The target is a DUF4440 domain-containing protein from Mammaliicoccus sciuri.

Target sequence: MDASNRKDKSFILNLLDEDFKEIGKSGRMIYKRDIEEGTLHTFDYEISDFIVEKIQKGIVLTTYELINKTDHITTKRSTLWIRKQSEWKMRFHQGTTVKK

Starting nanobody, numbered sequentially along the chain: QVQLVESGGGMVQPGGSLRLSCAASGFTFSNYFMSWVRRAPGKGPEWVSYINSPLDITIYADSVKGRFTISRDNAKNTLYLQMNSLKPEDTALYYCARFLPEPYSGFDYWGQGTQVTVSS

A model of the two together, with the target as the first chain:
């Protein structure tokens, strides 16, 4: 399946809150609009150590380890999820590269 | 190898019910978000529902809310979609898809689909 022709991007954008933001590798802030204009990536990933912490009703923090099996780079990820009108949206995301 | 195999589709009259299944293999099923996506004739993919096992969260598209129920059995590595009160507009090829909870990634694996046809 050609990633450039999939509607997965619209589904991903639907999971992002309008005020979504991410801190990128360089420390630069990345907003929902930047993802709308960017290209979806298709890599061979593996997720481990997925942990859910319910902060309060409608607010959840998730953390996990993500391994890119193509380049063997491991990151630890965190996502803050908020609930709006029966839907869960990503409010904040950050990944940190694990050294060696 | 990651594999997702859908089953349970078929023909049904309006108002009827079907239960779809998706057998997953080749990955730690419980660590991943899972989703049902459908593609009606001549249209692009439409998200139907998703389930996050670790969050115990189920979410539905407005068009199926109240009629469809997504569930999973992590011990059997199986995803389900119970479809009730089916309408002709639910006619589509239904895919089971693995979702990465990443802002830049979408569904990284999905199956061949199972056809659901709702007609008199």
């Amino acid at each position: 399946m050609d990633a450039s022709n999939r509607k997965d991007k619209s589904f991903i954008l639907n999971l992002l809150d309008e005020d979504f933001k991410e801190i990128g590798k360089s420390g630069r802030m990345i907003y929902k609009r930047d993802i709308e204009e960017g290209t979806l990536h298709t890599f061979d990933y593996e997720i481990s150590d997925f942990i859910v912490e319910k902060i309060q009703k409608g607010i959840v923090l998730t953390t996990y380890e993500l391994i890119n099996k193509t380049d063997h780079i491991t990151t630890k990820r965190s996502t803050l999820w908020i609930r709006k009108q029966s839907e869960w949206k990503m409010r904040f995301h950050q990944g940190t590269t694990v050294k060696k | 190898q990651v594999q997702l195999v859908e089953s349970g589709g078929g023909m049904v009259q309006p108002g009827g019910s079907l239960r779809l299944s998706c057998a997953a293999s080749g990955f730690t099923f419980s660590n991943y978000f899972m989703s049902w996506v459908r593609r009606a004739p001549g249209k692009g993919p439409e998200w139907v529902s998703y389930i996050n096992s670790p969050l115990d969260i189920t979410i539905y598209a407005d068009s199926v809310k109240g009629r469809f129920t997504i569930s999973r059995d992590n011990a059997k590595n199986t995803l389900y979609l119970q479809m009730n009160s089916l309408k002709p507009e639910d006619t589509a090829l239904y895919y089971c898809a693995r979702f990465l909870p990443e802002p830049y990634s979408g569904f990284d694996y999905w199956g061949q689909g199972t056809q659901v046809t709702v007609s008199s």

All structures and binding outcomes described here are computed rather than measured.

Phe33His, Pro103Ala and Ser105Arg, applied together to the starting nanobody, yield a looser predicted binder. Originally, binder Phe33 in CDR1 rests against target Phe50 and Trp81, and Pro103 in CDR3 against target Phe20, Met90 and His93, while binder Ser105 makes only marginal contact. The mutant cannot be placed reliably, so weakening of these two largely nonpolar patches is only a possible cause. The starting design remains the template, the best design so far and the basis for further mutations.

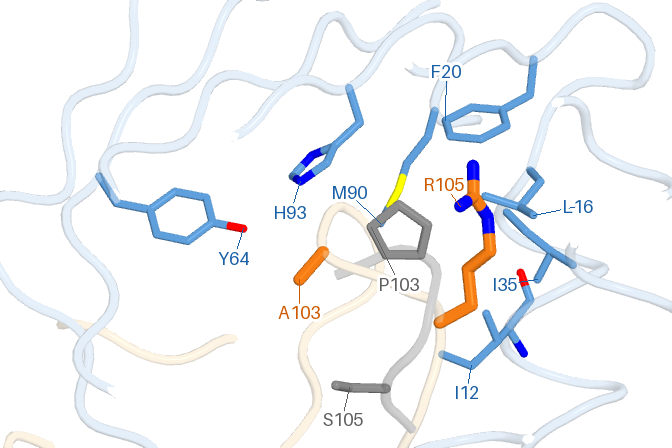
Pro103Ala and Ser105Arg, laid onto the template's pose near target Phe20, Met90 and His93, with old side chains gray, new ones orange and target residues blue. Here and below, any dashes link polar atoms that lie close in one sampled model; the text counts only contacts that most of the models share.

Asn52Met probably makes no real difference to predicted affinity. In CDR2, the asparagine only grazes target Phe50, whereas methionine reaches target Trp81. However, binder Pro54 and Leu55 lose their respective contacts with target Phe50 and Thr62, which may cancel the gain. The template is unchanged.

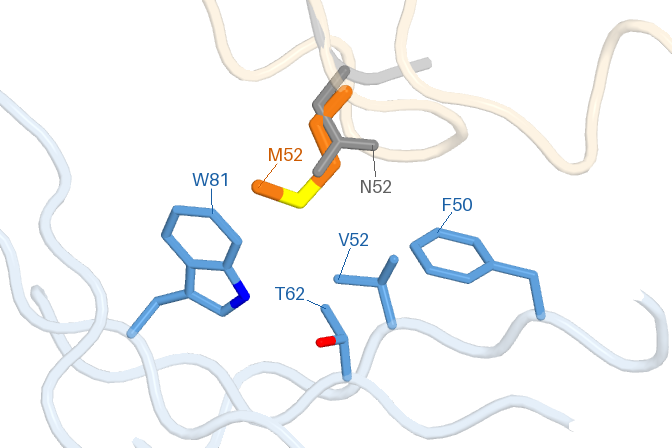
Asn52Met beside target Phe50, Val52, Thr62 and Trp81.

In silico, the affinity of the mutant carrying Phe99Leu, Leu100Asp and Tyr104Phe declines relative to the template. In the template's CDR3, Phe99 covers target Phe11, Ile12 and Leu15, Leu100 lies against target Tyr45, and Tyr104 hydrogen-bonds to target Glu22. The mutations shrink one hydrophobic side chain, replace another with a charge and remove a hydroxyl. Any of these could matter, but no dependable binding mode emerges to distinguish them, and none is kept.

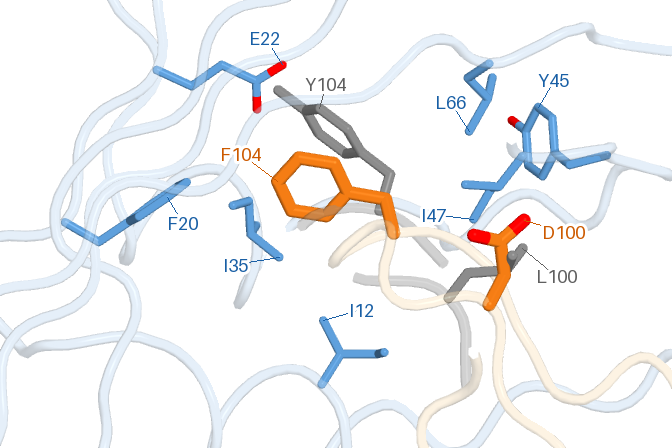
Tyr104Phe and Leu100Asp among target residues including Glu22, Ile35 and Tyr45.

With Leu100Pro, Tyr104His and Gly106Arg, predicted binding improves. Proline preserves the contact with target Tyr45. Histidine keeps the hydrogen bond to target Glu22 and adds a backbone-to-backbone bond with target His41. Where glycine offered little, arginine forms a salt bridge with target Asp8, lies along Leu40 and Thr42, and also pairs with the His41 backbone. Charge complementarity and backbone pairing plausibly secure CDR3 to this target loop, although no single mutation can be credited. All three enter the template.

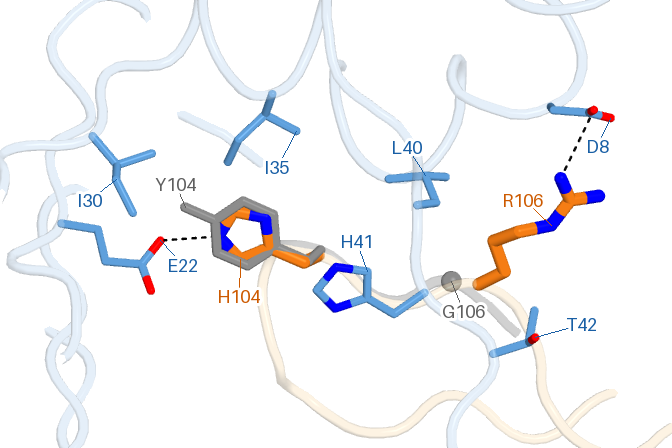
Tyr104His and Gly106Arg with target Asp8, Glu22, Leu40, His41 and Thr42.

After Ser35Ile, Asn52Met and Asp108Asn, binding is tentatively predicted to improve. Binder Asn108 meets target Thr42 and hydrogen-bonds to the Phe43 backbone, where aspartate had no stable partner. Binder Met52 contacts target Trp81 and Trp88, while position 35 still makes no consistent contact. The pose also shifts, bringing binder Tyr32 against target Tyr45. Asn52Met alone was neutral on the earlier template, suggesting that the gain needs one of the other mutations or the new context. All three are carried forward.

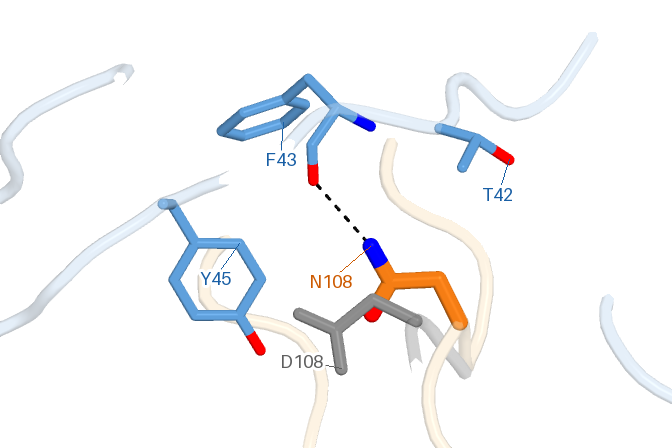
Asp108Asn beside target Thr42, Phe43 and Tyr45.

Leu55Gly, applied to this template, yields a tighter predicted binder. The CDR2 leucine contacts target Val52 and Lys54, whereas glycine has no lasting contact of its own. Instead, binder Asp56 gains a salt bridge with target Lys54, and binder Ile57 reaches target Val60. Removing the side chain may let its neighbors settle against the target's strands. The glycine is retained.

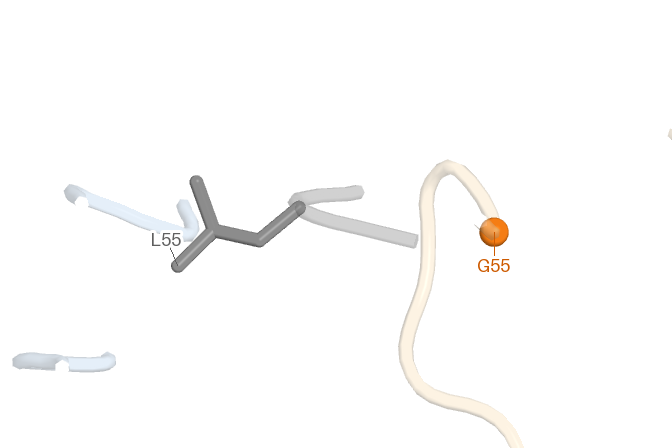
Leu55Gly, with the previous binder laid onto the new pose.

Asn31Leu probably brings a large loss in predicted affinity. The CDR1 asparagine hydrogen-bonds to the backbone of target Ile47 and touches both Ile47 and Phe50. Of these interactions, leucine retains only the packing against Ile47. Since the two side chains are similar in size, the missing polar amide is the likely cause. The template keeps Asn31.

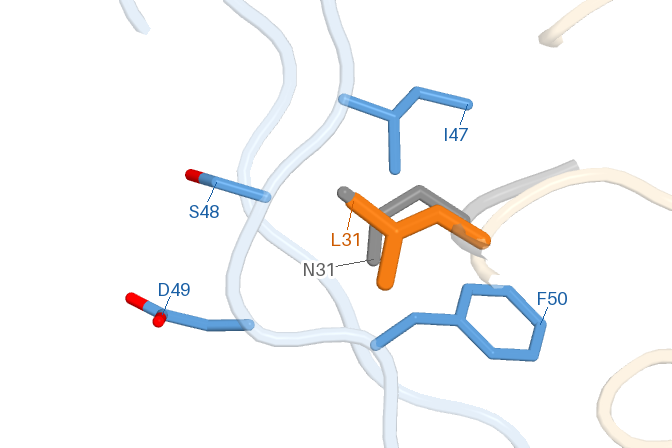
Asn31Leu beside target Ile47, Ser48, Asp49 and Phe50.

In silico, the affinity of the Ser105Gly mutant falls far below that of the template. Neither residue does more than brush the target, so direct contacts do not explain the result. Nearby, binder Pro100 loses target Ile12, and binder Arg98 trades its packing and hydrogen bond with target Tyr45 for a bond to that residue's backbone. Glycine may make CDR3 too flexible, and the serine stays.

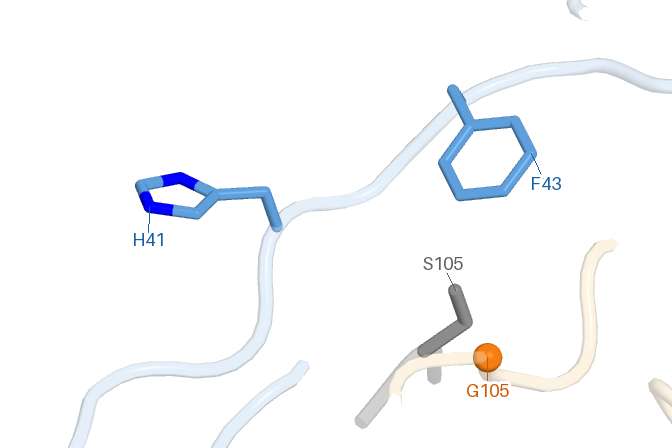
Ser105Gly near target His41 and Phe43.

With Glu102Asp, His104Tyr and Arg106Gly, modelled binding weakens sharply. The shorter acid touches target His93 but loses the salt bridge to target Arg77. The other two mutations restore the starting residues: tyrosine still bonds to target Glu22, but both backbone bonds to target His41 disappear, as does the arginine's contact with Leu40. CDR3 thus loses several attachments whose contributions cannot be separated, and the mutant is discarded.

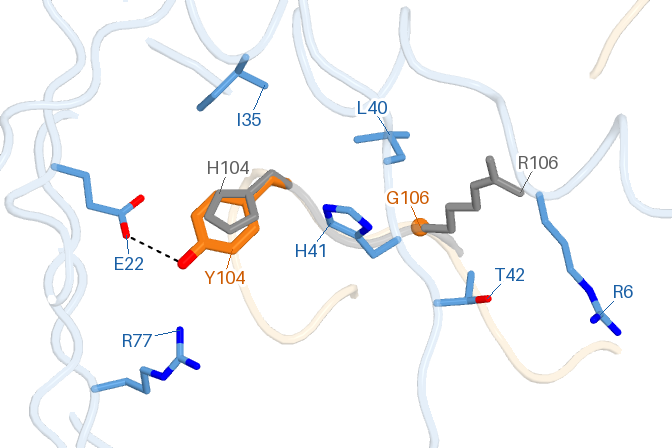
His104Tyr and Arg106Gly with target residues including Glu22, Leu40, His41 and Arg77.

After Asn31Lys, binding appears greatly reduced in the prediction. Lysine only skims target Ile47 and Phe50, and the asparagine's bond to the Ile47 backbone is lost. Although lysine can donate hydrogen bonds, it is probably too long and flexible to reproduce this one, so polarity alone seems insufficient. The template is unchanged.

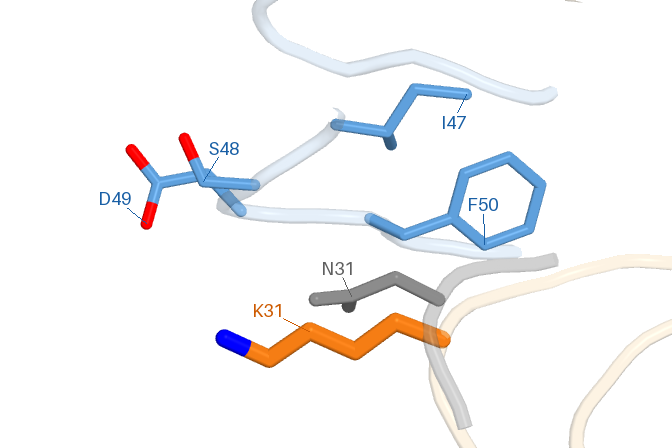
Asn31Lys alongside the target segment from Ile47 to Phe50.

Phe107Arg, applied to the template, yields a much looser predicted binder. The CDR3 phenylalanine lies against Asp8, Phe11 and Ile12 of a target helix, and its backbone bonds to Asp8. Arginine instead contacts target Thr42 and Phe43, the pose shifts, and binder Asp56 loses its salt bridge with target Lys54. A long, charged side chain appears poorly suited to the helix's nonpolar face, and the mutation is dropped.

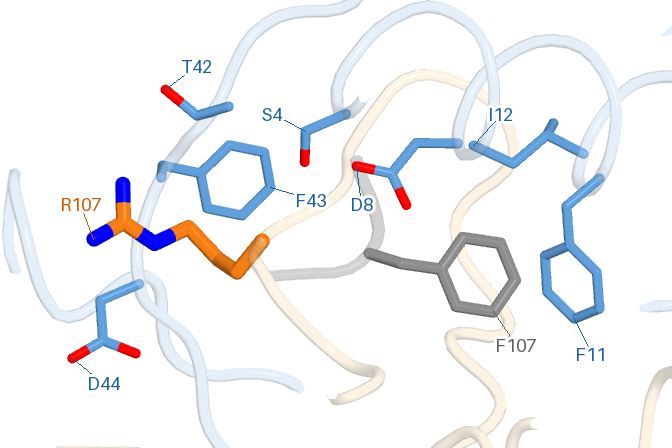
Phe107Arg with target Asp8, Phe11, Ile12, Thr42 and Phe43.

Met52Tyr probably causes a large drop in computed affinity. Methionine rests on target Trp81, whereas tyrosine lies against target Phe50 and Val52. Binder Asn31 and Pro101 also lose their packing against target Ile47, and binder Pro100 against target Ile12. Because asparagine and methionine are both tolerated here, the bulky, rigid ring may be what disturbs the wider fit. Met52 is retained.

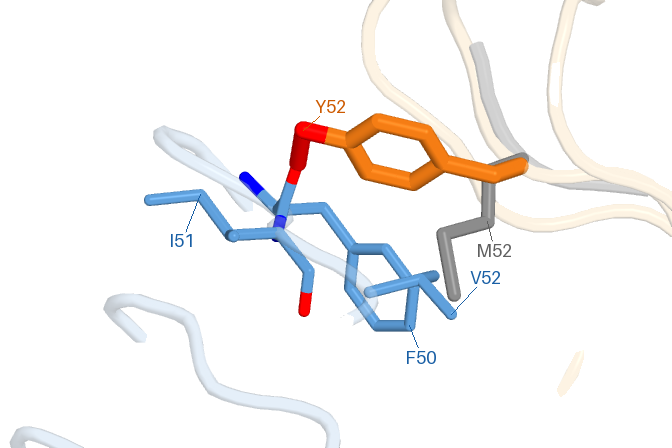
Met52Tyr near target Phe50, Ile51 and Val52, with the previous binder laid onto the new pose.

In silico, the affinity of the Phe107Leu mutant improves over the template. Leucine gives up the ring's helix contacts and only grazes target Phe11, so its own contacts do not account for the gain. Elsewhere, binder Ile35 replaces binder Val37 against target Phe11, binder Phe99 reaches target Trp81, and binder Tyr50 bonds to the backbone of target Trp88, although the salt bridge to target Arg77 is lost. A smaller side chain that, unlike arginine, remains nonpolar may permit favorable repacking. Leu107 joins the template.

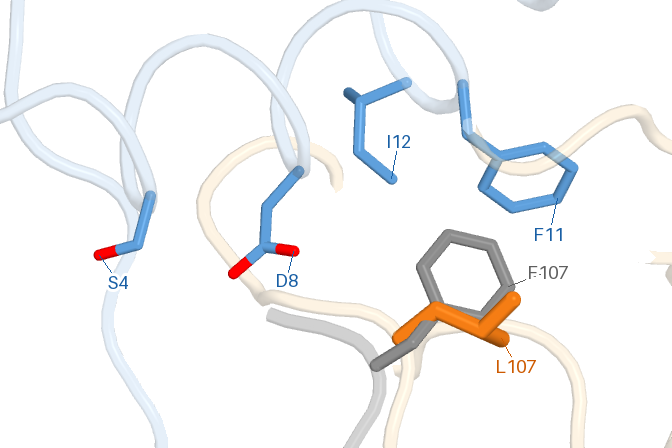
Phe107Leu beside target Ser4, Asp8, Phe11 and Ile12.

With Pro54Gln, predicted binding improves. Neither residue contacts the target consistently, but binder Ser53 now meets target Phe50, and binder Asn31 gains a hydrogen bond to the Phe50 backbone, while binder Tyr50 loses its bond to target Trp88. The benefit is presumably indirect, perhaps arising from release of the proline's constraint on CDR2. The glutamine is carried forward.

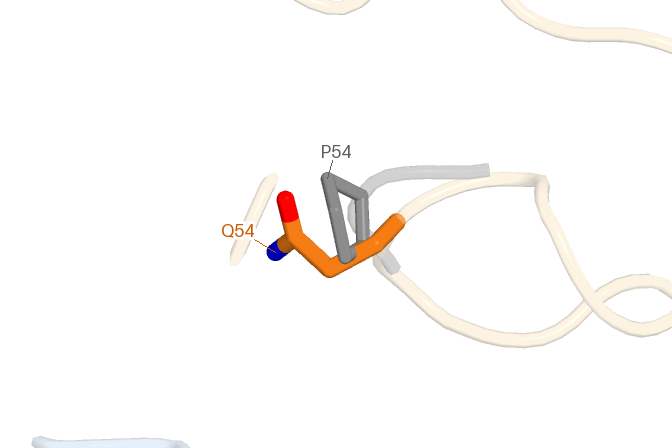
Pro54Gln in the binder, with no target residue close enough to be drawn.

After Pro101Phe, Glu102Asp and His104Gly, binding is tentatively predicted to be far weaker. Phenylalanine keeps the backbone bond to target Tyr64 but exchanges the proline's contacts with target Phe43, Tyr45 and Leu66 for Ile47, Phe50 and Tyr64. Aspartate forms a salt bridge with target Arg77 but sits near the like charge of target Glu22. Glycine preserves backbone pairing with target His41 while losing the histidine's bond to Glu22 and its packing against target Ile30 and Ile35. Each change may contribute, and none is adopted.

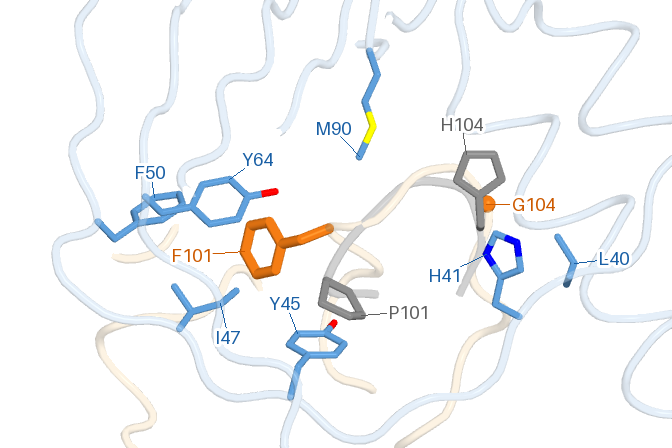
Pro101Phe and His104Gly with target His41, Tyr45, Ile47, Phe50 and Tyr64.

Asn31Met, applied to the template, yields a much looser predicted binder. The asparagine now bonds to the backbones of both target Ile47 and Phe50. Methionine touches Phe50 but makes neither bond, and binder Ser53 loses its contact there. As with leucine and lysine, the result points to a need for the short amide, and Asn31 stays.

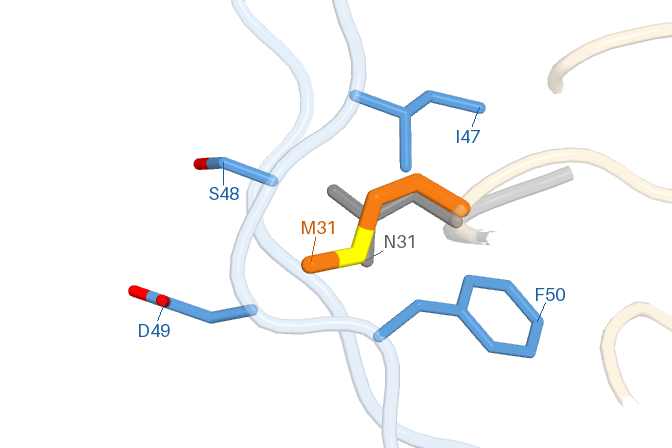
Asn31Met near target Ile47, Ser48, Asp49 and Phe50.

The best design overall carries Ser35Ile, Asn52Met, Pro54Gln, Leu55Gly, Leu100Pro, Tyr104His, Gly106Arg, Phe107Leu and Asp108Asn. It is predicted to bind far better than the starting nanobody, and its interface is modelled with confidence.

Final sequence: QVQLVESGGGMVQPGGSLRLSCAASGFTFSNYFMIWVRRAPGKGPEWVSYIMSQGDITIYADSVKGRFTISRDNAKNTLYLQMNSLKPEDTALYYCARFPPEPHSRLNYWGQGTQVTVSS

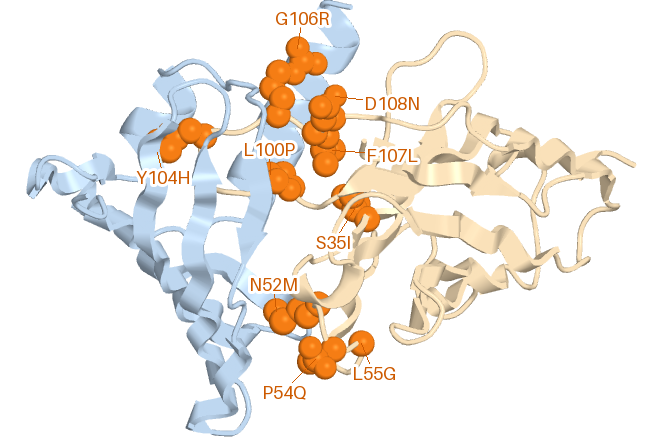
The final complex, with the target pale blue, the binder pale orange and side chains that differ from the start shown as orange spheres.

Against this target, the predictions favor a binder that combines nonpolar packing with precise hydrogen bonds to exposed backbone. The clearest preference is for asparagine at binder position 31, facing the backbone of target Ile47 and Phe50. Binder Phe33, Met52 and Phe99 cover target Trp81, while binder Ile35, Trp47, Tyr50, Phe99 and Pro100 gather around target Phe11. In CDR3, Pro101 and Pro103 meet largely aromatic surfaces, and His104 and Arg106 pair with the backbone of target His41 while engaging target Glu22 and Asp8, although these four positions are tested only in combined mutants. Binder positions with little direct contact also matter, with glutamine favored at 54, glycine at 55, serine at 105 and leucine at 107. The predictions argue against replacing the binder's Asn31 with a hydrophobic or long side chain, placing tyrosine at 52, glycine at 105 or arginine at 107, and removing several CDR3 attachments at once.